# Side-chain preferences of a minibinder against Gp37

A loop tyrosine, met by two binder helices at once, is the most distinctive residue of this site on the Gp37 protein from Flavobacteriales. The target sequence, which may be a single domain of the protein, is: MEVLLTNIQNKIAEITAIKYVDEDWGQLDYYSPNLPVQFPCCLIDLNDGDFSNIGQDLSRSPKNRQNATMLVKLSLANMKLSNTSFKAPKSQKDTAWNIFGLMEEIHKKMQGFSPDVNCSKMLRKTFHRTKRDDGIQEYAIYYTFEAVNV

The starting design is a 92-residue minibinder: SEEEKRKVAEAKEQAEALEEMAEKGEKDPSLSEETRIQILQFTLFKAQREQRVLARLQEDSEVRQETRRRLEKLRKRAIRLLRAKGVPVDDN

The predicted pose of the binder on its target:
């Protein structure tokens, strides 16, 4: 699990426009001065796993082996002030990247990526907007893959 | 209600954390100017959110009243600091 999370994190970190990549531990809602979230960010949740039995391997522990179908949630968030003034200049450092462009960059990195040697290629399953009441723009993007003989 | 008391206690906890974040955004010499601006923007957004949460509650405890005052002070501080850094902010 940690290896999968690390490999996914490193792959997303190749996108230089994403300023912060980490496991999701509630950073958008539970504030910490020691590890301030930077925007735009991508937060990773190894959200679900379904297991199926595939038999025994007496050389392994546990001997009863399984395949896992994994669901990965990527929370892509950007911080834009709700701005009704057309006189306010967009931030020059962040206005070149809208959240949909970042979703496309994530898709280029994630679609077809194998998180580890025993894993299938990741495939996008769905996305949706996470509605928030705090001015943070957030989309959830779901990817699925299989991990063999775990 | 118990739910409203919990929300007030949570808002107080959040206000305390946000005050520390504002201090860091203003004074921490190890942070880049870009990072300081993002911290102050985050502080502003979250202070405004917590104000809206508290404003909708029927609870009228001393803790709620004090937390609302802390959040307003924090909001004004964040706006002042952002404007001093040249960031346009709406103080609605």
């Amino acid at each position: 699990m940690e290896v999968l999370l690390t490999n996914i994190q490193n792959k997303i970190a190749e996108i230089t426009a994403i300023k912060y990549v980490d496991e999701d531990w509630g950073q958008l809602d539970y504030y910490s001065p020691n590890l301030p979230v930077q925007f735009p960010c991508c937060l990773i949740d190894l959200n679900d796993g379904d297991f199926s039995n595939i038999g025994q391997d007496l050389s392994r522990s546990p001997k009863n082996r399984q395949n896992a179908t994994m669901l990965v949630k990527l929370s892509l968030a950007n911080m834009k002030l709700s701005n009704t003034s057309f006189k306010a200049p967009k931030s020059q450092k962040d206005t070149a990247w809208n959240i949909f462009g970042l979703m496309e960059e994530i898709h280029k990195k994630m679609q077809g990526f194998s998180p580890d040697v025993n894993c299938s290629k990741m495939l996008r399953k769905t996305f949706h907007r996470t509605k928030r009441d705090d001015g943070i723009q957030e989309y959830a993007i779901y990817y699925t893959f299989e991990a063999v003989n775990v | 209600s118990e739910e409203e008391k919990r929300k007030v206690a949570e808002a107080k906890e959040q206000a305390e954390a946000l005050e520390e974040m504002a201090e860091k955004g203003e004074k921490d010499p190890s942070l880049s100017e870009e990072t300081r601006i993002q911290i102050l923007q985050f502080t502003l957004f979250k202070a405004q959110r917590e104000q809206r949460v508290l404003a909708r509650l029927q609870e009228d405890s001393e803790v709620r009243q004090e937390t609302r005052r802390r959040l307003e002070k924090l909001r004004k501080r964040a706006i002042r600091l952002l404007r001093a850094k040249g960031v346009p902010v709406d103080d609605n």

All structures and outcomes here are computed, so each verdict describes a predicted interface that no experiment has tested.

The tyrosine is target Y31. The binder's first helix lies against it and target P33. The second helix spans a hydrophobic patch around target F39 and M79 and an acidic region formed by target D29, D133 and D134. Each candidate carries swaps in the binder and is compared with the incumbent, the best design so far.

## 1. E20R/F42H

The calculation disfavors E20R/F42H. In the starting design, binder E20 rests against target P33, while binder F42 sits among target Y31, F39 and I136. The candidate cannot be placed reliably, so its contacts are unknown. A smaller, more polar histidine may suit those hydrophobic neighbors poorly, although the arginine could also contribute.

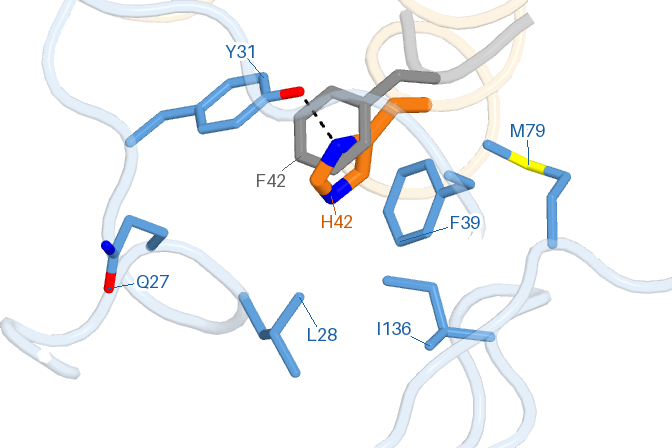
F42H near target Y31, F39 and I136, with the old side chain gray, the new one orange and target residues blue. Here and below, any dashes link polar atoms that lie close in one sampled model; the text goes by what most predictions agree on, which may be fewer bonds.

## 2. Q38H/F42Y

Q38H/F42Y is predicted to destabilize the complex. Binder Q38, on the second helix, hydrogen-bonds to the backbone of target F39 and lies against target Q38, F39 and M79. No dependable arrangement emerges for the candidate. Histidine may miss that backbone bond, and tyrosine may push a hydroxyl into a largely nonpolar space.

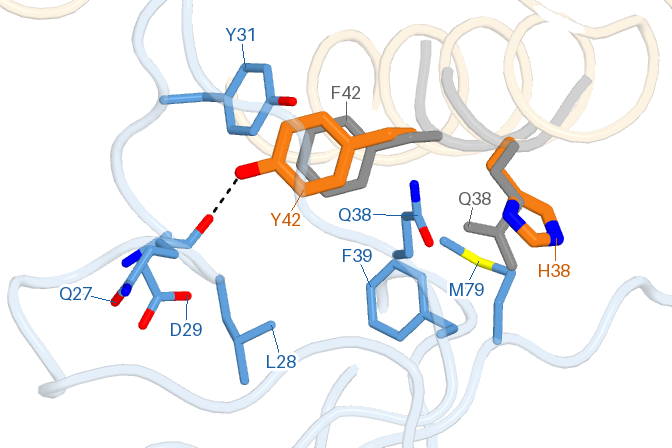
Q38H and F42Y beside target Y31, Q38, F39 and M79.

## 3. K24L/R49N

K24L/R49N is also disfavored by the calculation. Binder K24 hydrogen-bonds to the backbone of target P33, and binder R49 forms a salt bridge with target D133. The candidate's position is uncertain, but a leucine side chain cannot donate a hydrogen bond, and asparagine lacks arginine's charge and reach. Either loss could explain the result.

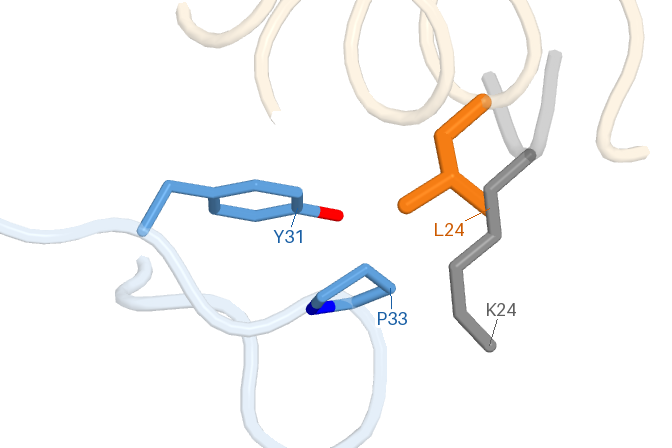
K24L near target Y31 and P33.

## 4. K46M/E50Y

For K46M/E50Y, the prediction is a less stable complex. Binder K46 bridges target D29 and D134 and hydrogen-bonds to the backbone of target L28, despite the nearby positive charge of target R132. Binder E50 hydrogen-bonds to target Y31. The new contacts are unresolved, but methionine cannot reproduce lysine's polar interactions, and a bulky tyrosine may replace the glutamate poorly.

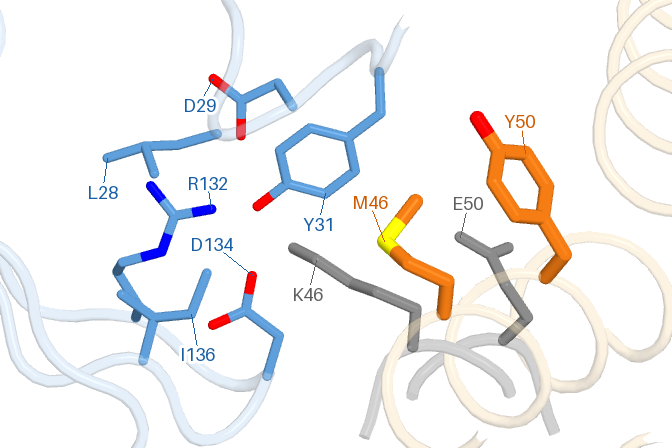
K46M and E50Y among target L28, D29, Y31 and D134.

## 5. L18V/K46D

L18V/K46D is disfavored in the calculation and yields no trustworthy bound structure. Valine shortens binder L18, which touches target Y31 from the first helix. Aspartate puts a negative charge where binder K46 pairs with target D29 and D134. Repulsion is a plausible cause, though its effect cannot be separated from the valine's.

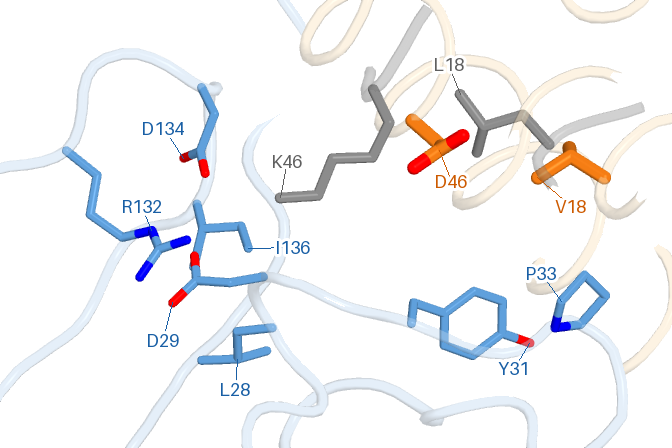
L18V and K46D with target D29, Y31 and D134.

## 6. Q14H/M21K

Q14H/M21K leaves predicted stability about the same, and the starting design remains the incumbent. Binder H14 and K21 keep their predecessors' contacts with target Y31 and P33, respectively. Lysine's aliphatic stem can probably stand in for methionine. Elsewhere, binder A17 reaches target Y31, binder K24 trades target P33 for a hydrogen bond to N34, and binder I39 leaves target P36.

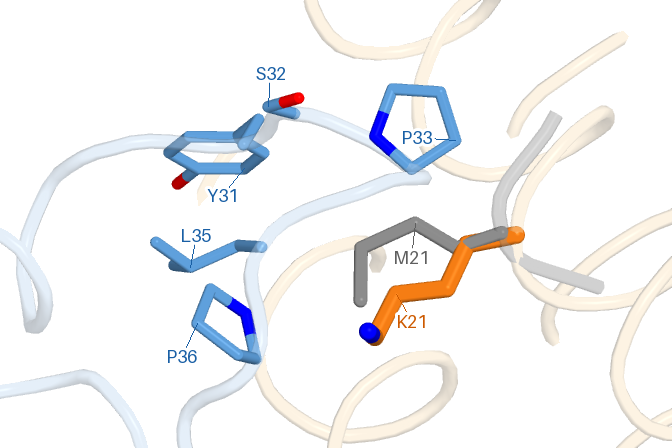
M21K alongside target S32, P33 and L35.

## 7. E20D/Q38D

E20D/Q38D is expected to destabilize the complex. Both side chains become shorter, one facing target P33 and the other target F39, and the candidate has no reliable placement. Aspartate at binder position 38 adds a charge and lacks the amide's hydrogen-bond donor, so it may not sustain the link to the target backbone.

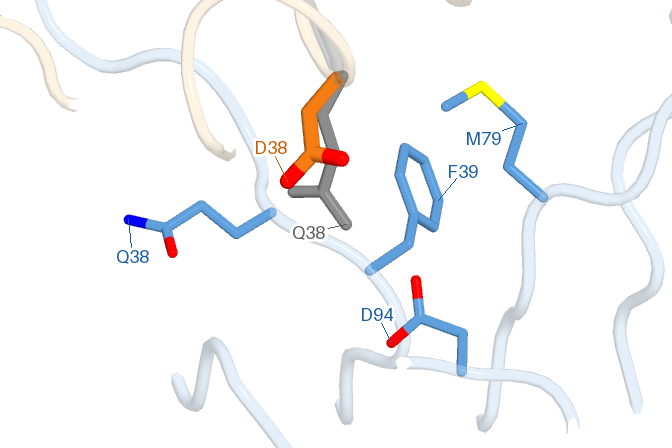
Q38D laid onto the incumbent's pose, near target Q38, F39 and M79.

## 8. E34D/Q38K

The calculation likewise disfavors E34D/Q38K. In the incumbent, binder E34 only grazes target K19, whereas binder Q38 is closely engaged with target F39. With the new geometry undetermined, suspicion falls mainly on the lysine, since histidine and aspartate at that position also accompany disfavored outcomes.

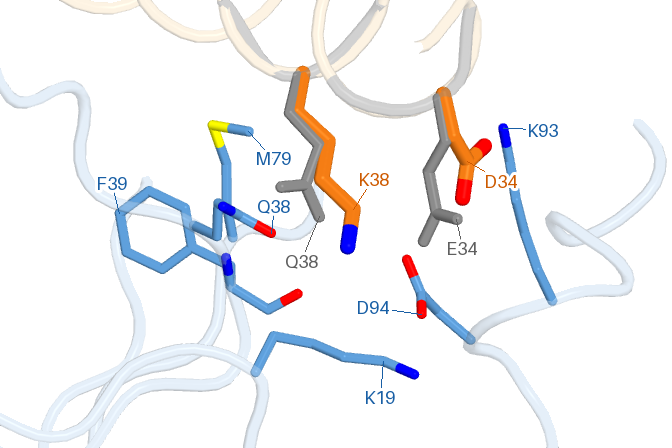
E34D and Q38K superposed on the incumbent's pose, with target K19, Q38 and F39.

## 9. Q14M/E20L

Q14M/E20L is neither favored nor disfavored by the calculation, and is set aside. Binder M14 lies against target Y31 and binder L20 against target P33, just as the polar originals do. These first-helix positions appear to offer the target rings a contact surface, with no evident reward for added hydrophobicity.

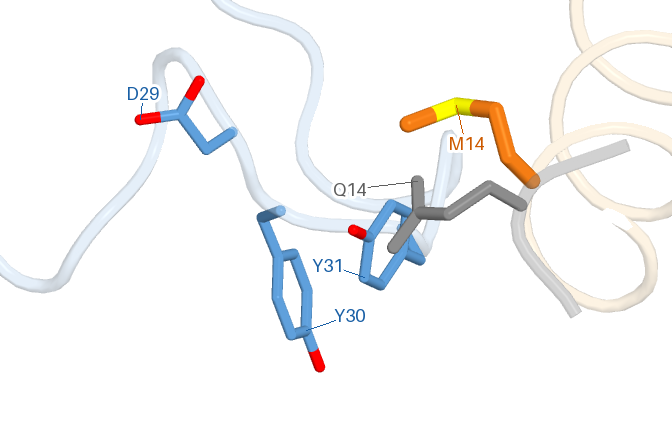
Q14M beside target D29, Y30 and Y31.

## 10. E20Q/F45L

E20Q/F45L is strongly favored by the calculation and becomes the incumbent. Binder Q20 retains the contact with target P33 without glutamate's charge. On the second helix, binder F45 touches target M79, K80, L81 and G135, whereas its replacement touches only M79.

The surrounding interface also shifts. Binder T35 gains a hydrogen bond to target Q38, binder A17 meets target Y31, binder F42 exchanges target Y31 for L35, and binder I39 loses target P36. The smaller leucine may let the helix settle better, although neither swap can be credited alone.

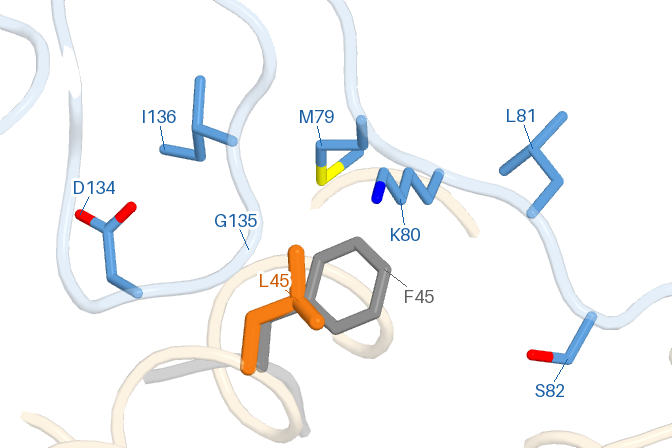
F45L near target M79, K80, L81 and G135.

## 11. L45H/D90N

Relative to the new incumbent, L45H/D90N is predicted to destabilize the complex greatly. Binder H45 contacts target D134 and G135 instead of M79. The bond from binder T35 to target Q38 disappears, although binder F42 gains target Y31 and I136. Binder position 90, in a loop, makes no lasting contact in either form, so the likelier cause is the loss of leucine's nonpolar fit against the methionine.

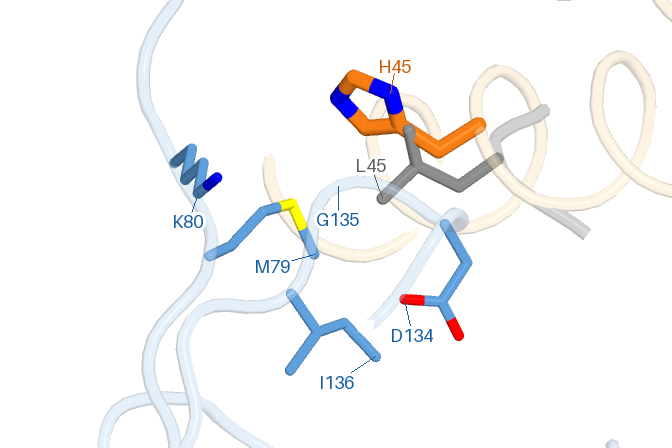
L45H with target M79, D134 and G135.

## 12. L18V/E50H

The calculation strongly disfavors L18V/E50H. Binder V18 still touches target Y31, but binder H50 gives up both the hydrogen bond and the packing that glutamate provides there. Binder A17 also leaves that tyrosine, binder M21 leaves target S32, and binder K24 loses its bond to the target P33 backbone. New contacts, including binder F42 with target Y31, evidently do not compensate. Losing a partner for the tyrosine hydroxyl may matter most, though L18V appears in candidate 5 as well.

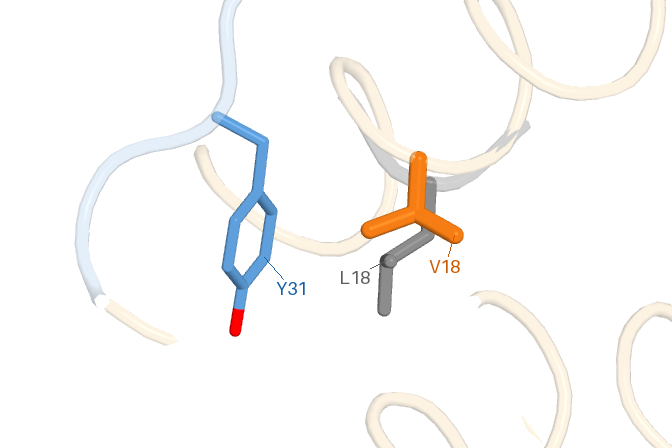
L18V beside target Y31, with the old binder laid onto the new pose.

## 13. Q14H/I39A

Q14H/I39A is predicted to stabilize the complex, and both swaps join E20Q/F45L in the incumbent. Binder H14 preserves the contact with target Y31. Binder I39 has no persistent partner by this stage, and alanine merely brushes target L35.

Binder M21 moves from target Y31 and S32 to L35, binder A17 gains target S32, and binder Q38 gains target M79, while binder K24 loses its bond to the target P33 backbone. Trimming the isoleucine may give the target loop room. Q14H also occurs in the neutral candidate 6, which points toward the alanine without isolating it.

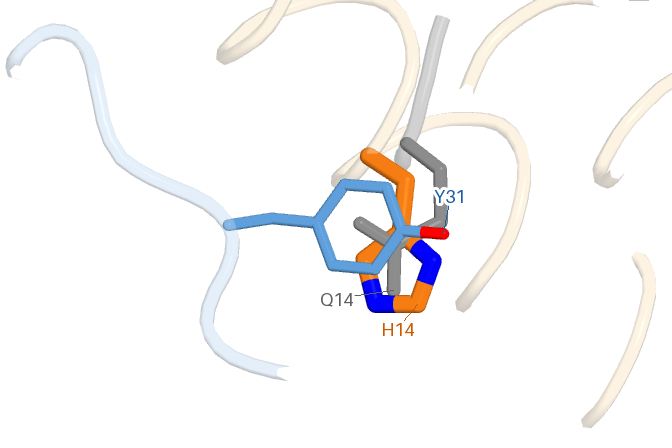
Q14H next to target Y31.

## 14. Q41I/R52K

Q41I/R52K makes little difference to computed stability and is not retained. On the second helix, binder I41 keeps glutamine's contact with target M79 and adds target L81. Binder K52 only skims target D133, whose backbone the arginine hydrogen-bonds. The gain and loss may cancel, or both may be unimportant.

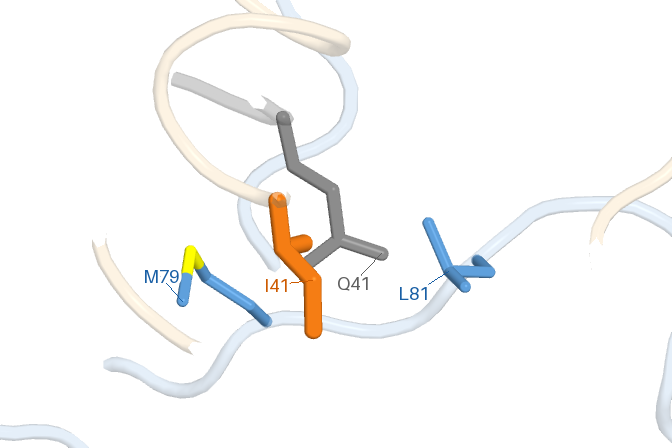
Q41I beside target M79 and L81.

## 15. H14M/Q38W

H14M/Q38W is heavily disfavored by the calculation, with no credible bound arrangement. The swaps replace binder H14 at target Y31 and binder Q38 at target F39 and M79. Methionine at position 14 is tolerated in candidate 9, so tryptophan is the likelier cause: its large ring probably cannot fit while keeping the backbone hydrogen bond.

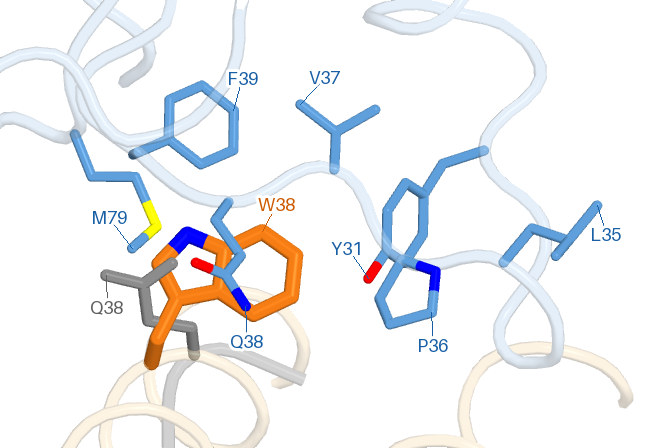
Q38W among target P36, Q38, F39 and M79.

## 16. Q20W/Q41I

With Q20W/Q41I, predicted stability is essentially unchanged, and the incumbent stands. Binder W20 takes over glutamine's contact with target P33, and binder I41 again extends from target M79 to L81. Binder R52 is retained this time, which suggests that the extra hydrophobic contact is worth little.

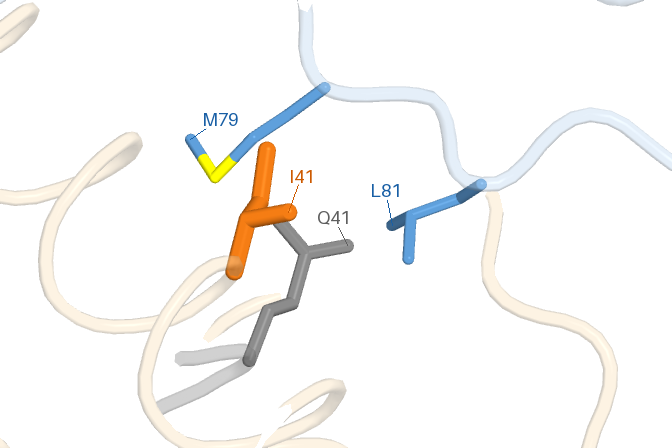
Q41I with target M79 and L81.

## The resulting design and what the target asks of a binder

The best design overall is candidate 13, which carries Q14H/E20Q/I39A/F45L and is strongly favored over the start by the calculation. Its sequence is: SEEEKRKVAEAKEHAEALEQMAEKGEKDPSLSEETRIQALQFTLLKAQREQRVLARLQEDSEVRQETRRRLEKLRKRAIRLLRAKGVPVDDN

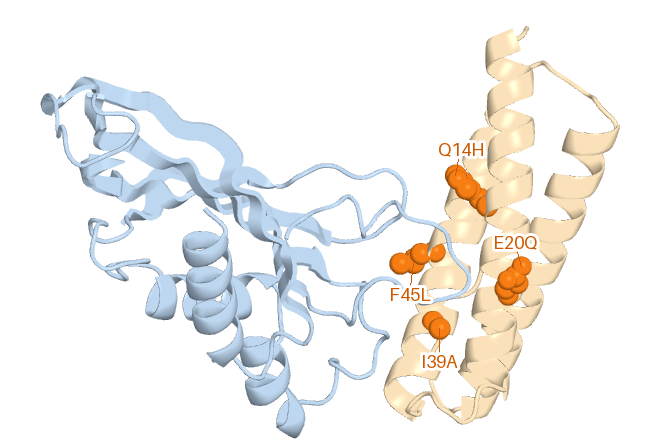
The final complex, with the target pale blue, the binder pale orange and side chains that differ from the start as orange spheres.

In this confidently modelled interface, the second helix supplies most of the polar anchors. The predictions favor glutamine at binder position 38 for the target F39 backbone, lysine at 46 for target D29 and D134, arginine at 49 for target D133, and glutamate at 50 for target Y31. Against the hydrophobic patch, they favor phenylalanine at binder position 42 and leucine at 45, with a small alanine nearby at 39.

On the first helix, the favored design holds target Y31 with binder A17 and L18, and target P33 and N34 with binder M21 and K24. Binder positions 14, 20 and 41 accept several side chains, with no predicted gain from greater hydrophobicity.

The predictions disfavor candidates that replace binder Q38 or E50, remove the positive charge at 24, 46 or 49, shorten L18, or put a more polar ring at 42 or 45. Because the swaps come in pairs, each preference remains an inference. Taken together, they favor well-matched polar partners around a hydrophobic center of moderate bulk.